# Designing a minibinder against an Imm8 family immunity protein

The target is an Imm8 family immunity protein from Wielerella bovis.

Target sequence: MLIPELKKISCLDYDLTEFPPEIRDNFCILLILKIGFAGKTNMDTFNVAVCSPKWLANHLEKPQSGRHMIIMQSFDFPELLILIRRILNHCQAETESLAIQKMTRYFAWELEDTSSLCYPYFYF

Starting binder sequence: DEEEELVLSSEELLEEYIKEKGYKNAKPPWVLYVDPKNGIVKFLVTINDTTYQFRVKNGKVKLIKEITDFIDLQ

Co-folded model of the target and the binder:
Amino acid sequence: MLIPELKKISCLDYDLTEFPPEIRDNFCILLILKIGFAGKTNMDTFNVAVCSPKWLANHLEKPQSGRHMIIMQSFDFPELLILIRRILNHCQAETESLAIQKMTRYFAWELEDTSSLCYPYFYF
Amino acid sequence: DEEEELVLSSEELLEEYIKEKGYKNAKPPWVLYVDPKNGIVKFLVTINDTTYQFRVKNGKVKLIKEITDFIDLQ
Repeated sequence: MLIPELKKISCLDYDLTEFPPEIRDNFCILLILKIGFAGKTNMDTFNVAVCSPKWLANHLEKPQSGRHMIIMQSFDFPELLILIRRILNHCQAETESLAIQKMTRYFAWELEDTSSLCYPYFYF
Repeated sequence: DEEEELVLSSEELLEEYIKEKGYKNAKPPWVLYVDPKNGIVKFLVTINDTTYQFRVKNGKVKLIKEITDFIDLQ
């Protein structure tokens, strides 16, 4: 069984290690994840939105799919990493292709068709 | 759908820009942000393991930034 491993993480627009306390419970951010397998240097790129319920309540005008979204009450980087790693452990499979297929249930894969508006794209 | 048409046309312009600039091995663009009132779409594109943010507005494609602030978790 191959277990996907989170190699690198970045957030568009914020420093995950110094997250602003004024938006701790009121945010919607995009994570960029570099995910590979143990002992390999190759990585695939995924993204996932992380949103708080307060932010969603104030910004959703129309129904949107919750696919590729993590919901957390307040931002906490260690808790976020624990959840992502738990998800990746559930995505283990006999091949890399099958593991990636499982990961696309949770994260948007770089080779997935992204012209859909099923992601939490919000108007600003 | 006017939003979907904006996204699709903006994606085509971005793909033409990437090809014209000679970038190789670009992955499909991710839609990051849509502002249909102002006709703006932002994308993320991974090219050779580097992720870039682009904006398409008024038929023009602009590179906004390269994502370089990854936290290494190994």

All structures and changes in binding described here were predicted by computation, and none was checked by experiment.

## 1. Tyr33Glu + Leu73Lys

Tyr33Glu + Leu73Lys was predicted to destabilize the complex severely, and no reliable pose emerged. In the starting binder, Tyr33 on the first strand had rested against target Tyr123 and Phe124. Loop residue Leu73 had packed against target Leu6, Ile9 and Leu81 and formed a backbone hydrogen bond with target Lys7. Both mutations put charge at hydrophobic contacts, so either could have been responsible.

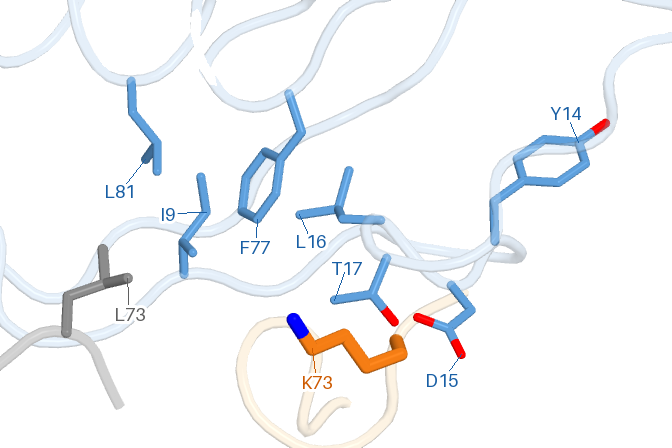
Leu73Lys is laid onto the earlier pose near target Ile9, Leu16, Phe77 and Leu81, with the old side chain gray, the new one orange and target residues blue. The close-ups each come from a single predicted structure, whose polar contacts are dashed; some don't hold up in repeat predictions, and the text doesn't count them.

## 2. Glu11Gln + Leu32Gly

With Glu11Gln + Leu32Gly, the design scored level with the starting binder, which was retained. Gln11, on the first helix, gained a hydrogen bond to target Thr114. On the first strand, Gly32 gave up leucine's packing against target Leu12 and Leu30 and only grazed target Phe122 and Phe124. Either the leucine contributed little or gains elsewhere offset its loss.

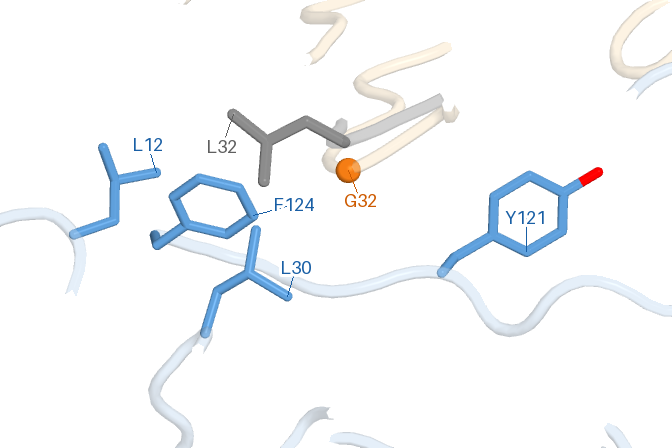
Leu32Gly is shown with target Leu12, Leu30, Tyr121 and Phe124.

## 3. Ile67Val + Ile71Tyr

The modelled interaction got weaker with Ile67Val + Ile71Tyr, two mutations in the binder's C-terminal loop. Val67 packed against target Ile32, which isoleucine had only brushed. Tyr71 kept the backbone hydrogen bond to target Ile9 but left target Leu16 and Phe77, instead contacting target Thr17 and hydrogen bonding to target Asp15. Trading hydrophobic packing for polar contacts may have been the cost, though neither mutation was tested alone.

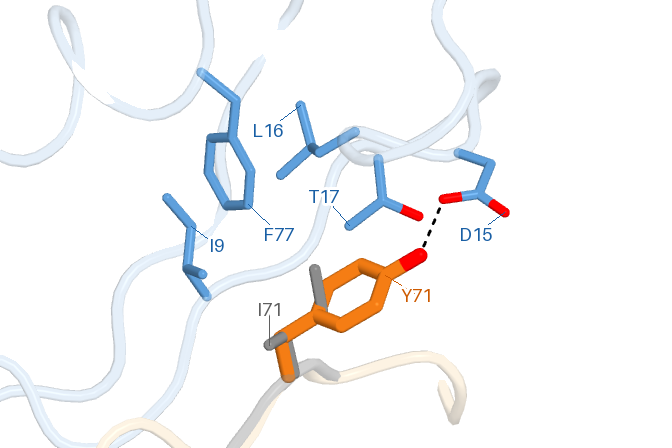
Ile71Tyr is shown with target Ile9, Asp15, Leu16, Thr17 and Phe77.

## 4. Glu11Gln + Tyr33Trp

Glu11Gln + Tyr33Trp was computed to be neutral and was not adopted. This time binder Gln11 merely skimmed target Thr114. Trp33 still packed against target Phe124 but lost Tyr123, suggesting that a larger ring was tolerated here without adding anything.

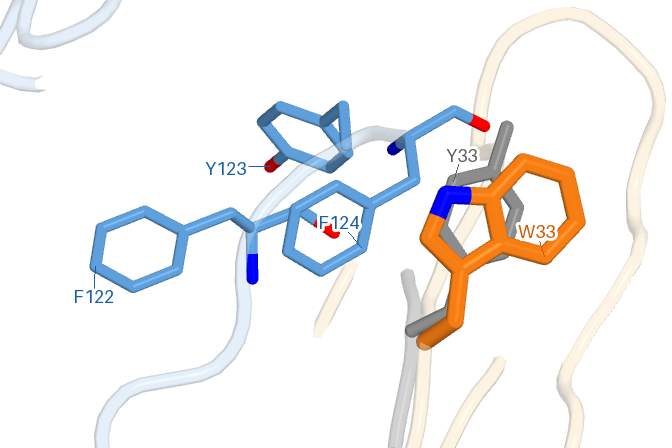
Tyr33Trp is shown with target Phe122, Tyr123 and Phe124.

## 5. Phe70Leu

Phe70Leu scored below the starting binder. In the C-terminal loop, Phe70 had lain across target strand residues Lys8, Ile9, Ser10, Ile32 and Lys34. Leucine kept the lysines and serine but no longer packed against the isoleucines. A flat ring probably covered this surface better than a smaller, branched side chain.

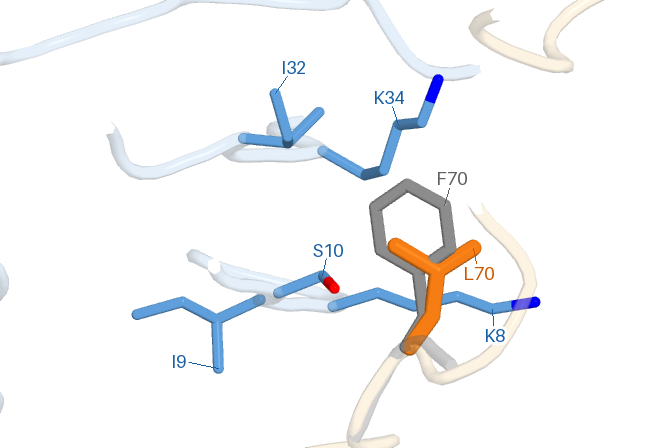
Phe70Leu is shown with target Lys8, Ile9, Ser10, Ile32 and Lys34.

## 6. Thr51Gln

Thr51Gln was predicted to stabilize the complex and became the best design so far. From the binder's third strand, threonine had hydrogen bonded to target Lys34. Glutamine kept that bond, added one to target Thr45 and packed against target Ile32 and Thr45. Its greater reach and its amide, which can both donate and accept hydrogen bonds, seemed to suit this partly polar surface. Binder Lys27 also gained a salt bridge to target Glu110.

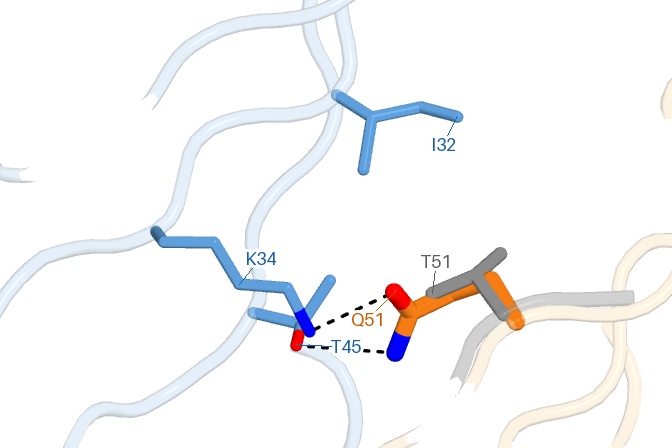
Thr51Gln is shown with target Ile32, Lys34 and Thr45.

## 7. Glu3Met + Trp30Phe

Glu3Met + Trp30Phe scored about even with the best design so far and was set aside. On the first helix, Met3 packed against target Tyr121 where glutamate had met Tyr123. On the first strand, Phe30 kept target Asn47 and Ala108 but lost tryptophan's contacts with target Phe46, Trp109, Glu110 and Thr114. That broader footprint appeared dispensable, unless methionine compensated.

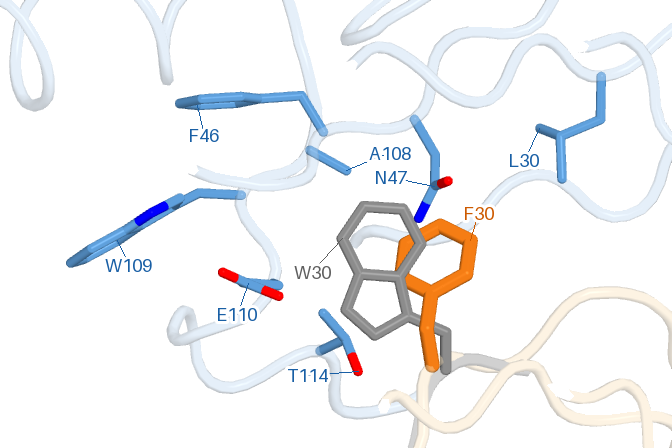
Trp30Phe is shown with target Phe46, Asn47, Ala108, Trp109, Glu110 and Thr114.

## 8. Gln51Asp

Gln51Asp was computed to be unfavorable, so glutamine stayed. Aspartate formed a salt bridge with target Lys34 but lost the hydrogen bond to target Thr45 and the packing against target Ile32 and Thr45. Complementary charge apparently could not make up for the shorter reach.

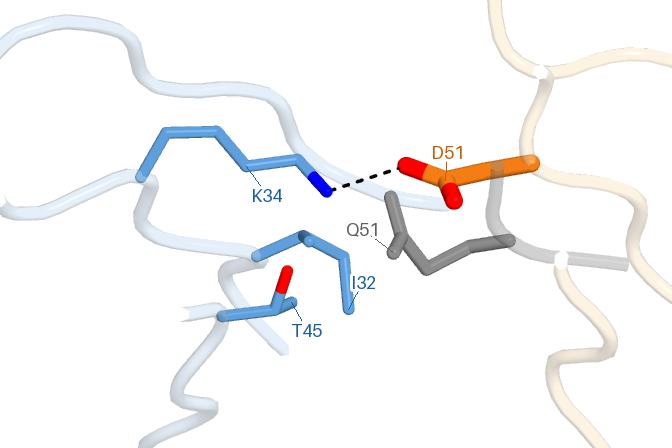
Gln51Asp is shown with target Ile32, Lys34 and Thr45.

## 9. Trp30Phe + Val34Ala

With Trp30Phe + Val34Ala, the modelled interaction got stronger, and both mutations were carried forward alongside Gln51. Phe30 packed against target Leu30, Asn47 and Ala108. Further along the same strand, Ala34 only grazed target Tyr121, against which valine had packed, and binder Pro36 lost target Tyr123. These mostly reduced contacts did not explain the gain. Trp30Phe had brought no improvement in design 7, hinting that its partner mutation mattered.

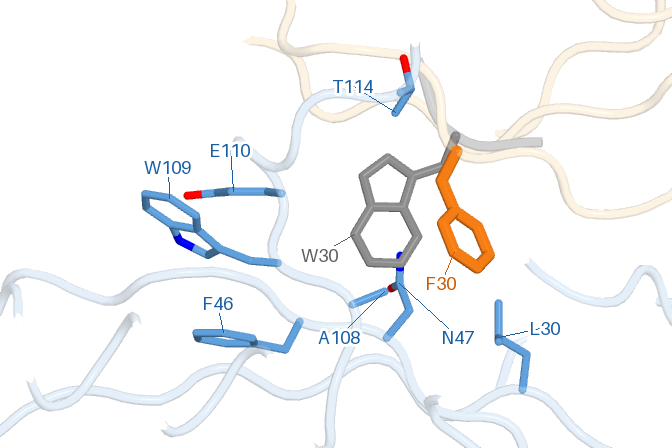
Trp30Phe is shown with target Leu30, Asn47, Ala108 and Thr114.

## 10. Glu3Asp + Phe70Ala

Glu3Asp + Phe70Ala scored far below the best design so far. Binder Asp3 made no lasting contact where glutamate had packed against target Tyr121. Ala70 retained only faint contact with target Ile9 and Ser10, and binder Gln51 lost target Thr45. Removing the ring plausibly did much of the damage, given the result with Phe70Leu, although this pair alone could not establish that.

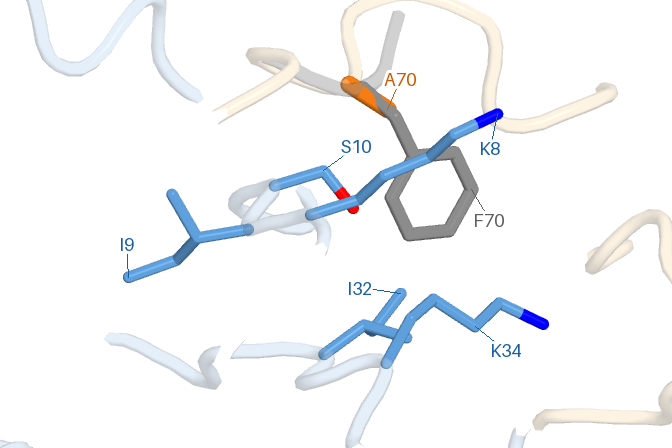
Phe70Ala is shown with target Lys8, Ile9, Ser10, Ile32 and Lys34.

## 11. Tyr33Trp + Ile71Thr

Tyr33Trp + Ile71Thr was computed to be strongly unfavorable, leaving no trustworthy pose. Binder Tyr33 had contacted target Tyr123, while Ile71 had packed against target Leu16 and Phe77. Since Trp33 had been tolerated in design 4, suspicion fell on threonine, which offers less hydrophobic surface and brings a hydroxyl to a nonpolar site.

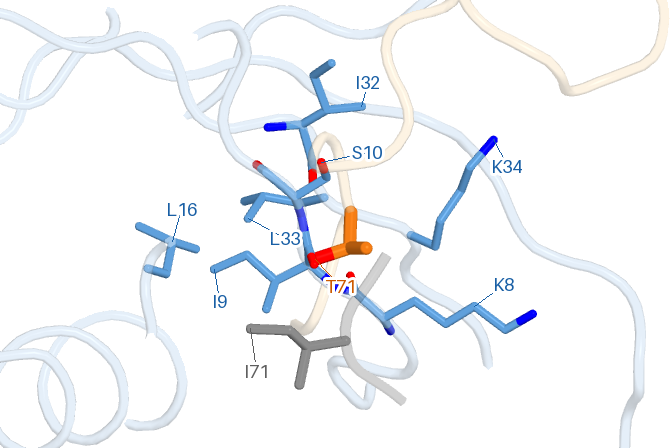
Ile71Thr is laid onto the earlier pose near target Ile9, Ser10, Leu16 and Ile32.

## 12. Phe70Trp + Gln74Arg

The modelled interaction got much weaker with Phe70Trp + Gln74Arg. Trp70 touched the same target residues as phenylalanine, but the binder's terminal Arg74 lost glutamine's contact with target Lys7. Binder Gln51 also lost its packing against target Ile32 and its hydrogen bond to target Thr45. The bulkier ring may have disturbed that neighboring contact, or arginine may have been repelled by the lysine.

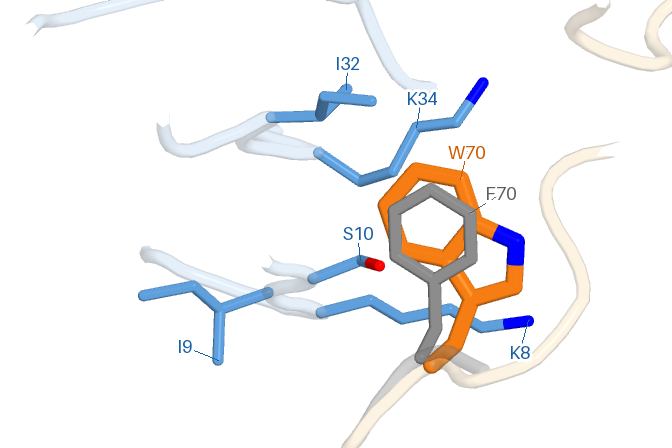
Phe70Trp is shown with target Lys8, Ile9, Ser10, Ile32 and Lys34.

## 13. Leu73Tyr

Leu73Tyr was predicted to destabilize the complex greatly, and the binder could not be placed with confidence. Leucine had nestled among target Leu6, Ile9 and Leu81. That site probably could not accommodate a long, rigid ring with a polar tip. Together with design 1, this suggested a need for a compact, nonpolar side chain.

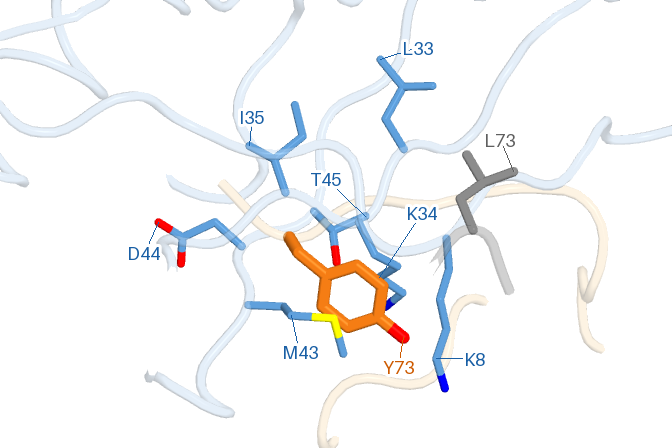
Leu73Tyr is laid onto the earlier pose near target Lys8, Leu33, Lys34 and Ile35.

## 14. Tyr33Lys

Tyr33Lys left predicted binding essentially unchanged, and tyrosine was kept. Lysine gave up the packing against target Tyr123 and only brushed target Tyr121 and Phe124. An aromatic ring therefore seemed unnecessary here. This tolerance made Leu73Lys the likelier cause of the outcome in design 1, although glutamate at binder position 33 was never tested alone.

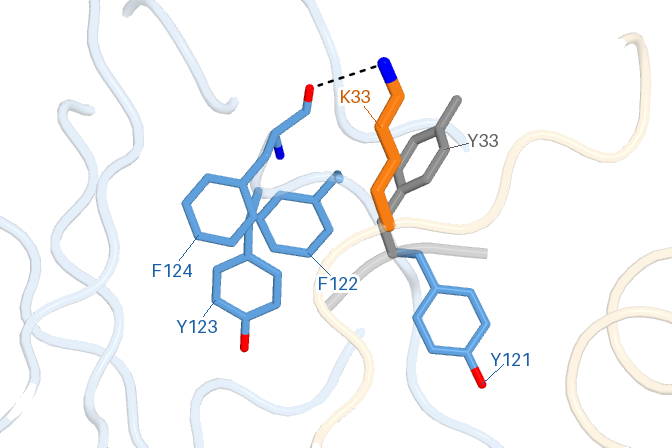
Tyr33Lys is shown with target Tyr121, Phe122, Tyr123 and Phe124.

## 15. Phe30Leu

Phe30Leu scored far below the best design so far. Leucine held on to target Asn47 but lost target Leu30 and Ala108, and binder Gln51 no longer packed against target Ile32. Since both tryptophan and phenylalanine had been accommodated, the site appeared to need an aromatic ring to span it.

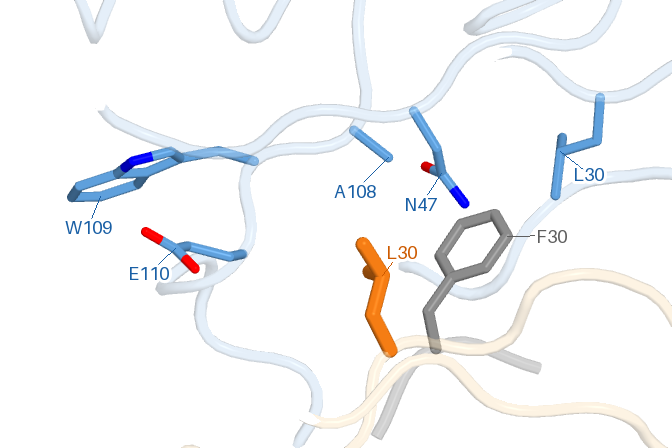
Phe30Leu is shown with target Leu30, Asn47, Ala108, Trp109 and Glu110.

## 16. Glu3Asp

On its own, Glu3Asp was computed to be unfavorable. Aspartate kept the charge but lost the packing against target Tyr121. Length probably mattered, since the longer methionine had reached that ring in design 7. The penalty was smaller than in design 10, indicating that Phe70Ala had added a cost of its own.

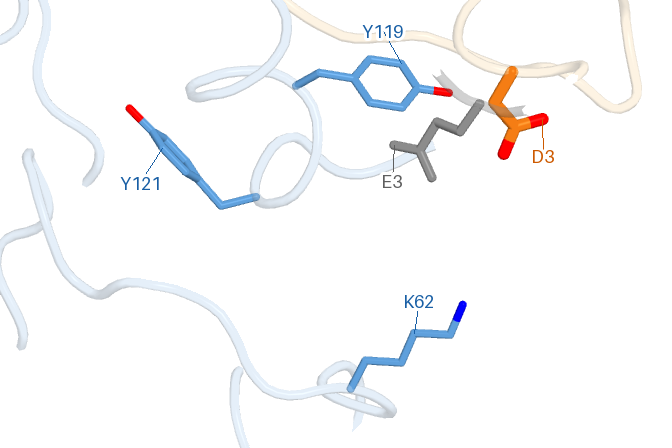
Glu3Asp is shown with target Lys62, Tyr119 and Tyr121.

## 17. Leu32Trp

Leu32Trp was predicted to destabilize the complex. Tryptophan kept target Leu12 and added target Leu30, but hydrogen bonds were lost between binder Asp49 and target Lys34 and between binder Gln51 and target Thr45. The large ring may have nudged the binder's sheet out of position, which would fit the earlier tolerance of glycine here.

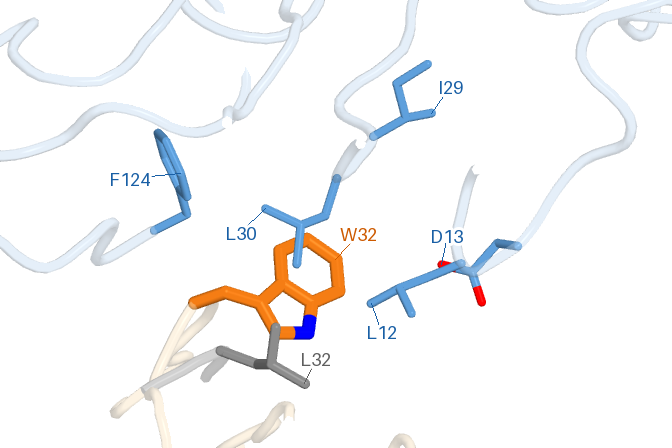
Leu32Trp is shown with target Leu12, Asp13, Leu30 and Phe124.

## 18. Val31Pro + Asp69Asn

Val31Pro + Asp69Asn scored above the best design so far, and both mutations were kept. On the first strand, Pro31 preserved valine's contact with target Tyr121 and added target Thr114. In the C-terminal loop, Asn69 lost aspartate's hydrogen bonds to target Ser10. Elsewhere, binder Phe30 shifted from target Leu30 to Thr114, Leu44 gained target Asn47, and Gln53 gained target Leu12. The binder may have settled into a better fit, but neither mutation could be credited separately.

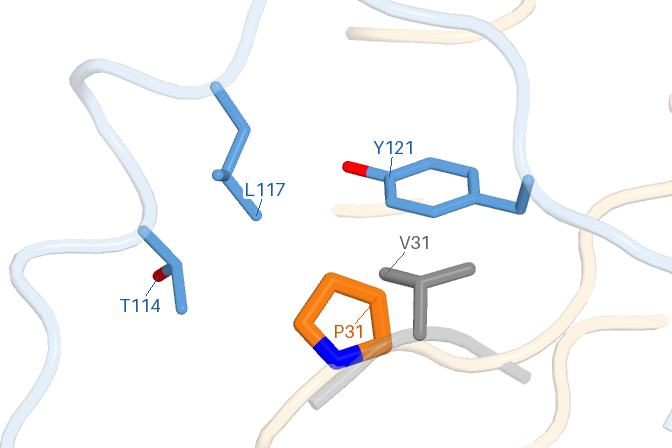
Val31Pro is shown with target Thr114, Leu117 and Tyr121.

## The final design

Design 18 was the best overall, carrying Trp30Phe + Val31Pro + Val34Ala + Thr51Gln + Asp69Asn. It scored far above the starting binder, and its interface was predicted with confidence.

Final binder sequence: DEEEELVLSSEELLEEYIKEKGYKNAKPPFPLYADPKNGIVKFLVTINDTQYQFRVKNGKVKLIKEITNFIDLQ

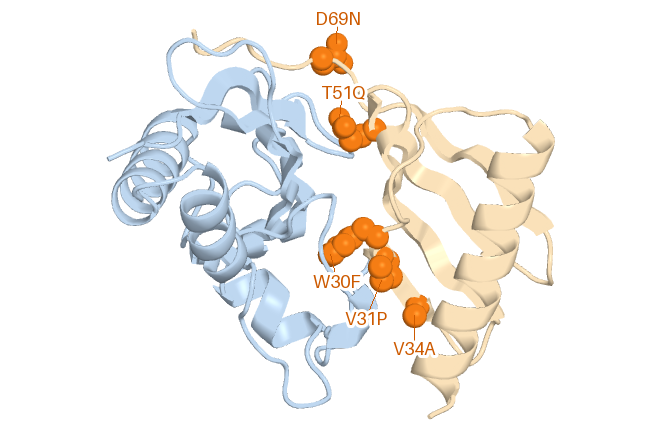
The final complex is shown with the target pale blue, the binder pale orange and side chains that differ from the start as orange spheres.

## What this target wants from a binder

The predictions favored a C-terminal binder loop that paired its backbone with target Lys7 and Ile9 and presented well-fitted hydrophobic side chains. Phe70 covered target Ile9, Ile32 and the neighboring lysines, Ile71 met target Leu16 and Phe77, and Leu73 sat among target Leu6, Ile9 and Leu81. Every design that altered one of these scored lower, though often with a second mutation present.

On the binder's sheet, the models favored an aromatic ring at position 30, near target Ala108, and a long, neutral amide at position 51, reaching target Lys34 and Thr45. Pro31 with Asn69, and Ala34 with Phe30, were supported only as pairs. Binder position 33 was permissive, while position 3 seemed to need length.

The predictions argued against leucine at binder positions 30 and 70, alanine at 70, tryptophan at 32, aspartate at 3 and 51, and tyrosine at 73. Less directly, they disfavored polar or charged groups at 71 and 73. A new salt bridge or extra contact was not enough when it came at the expense of established packing and hydrogen bonds.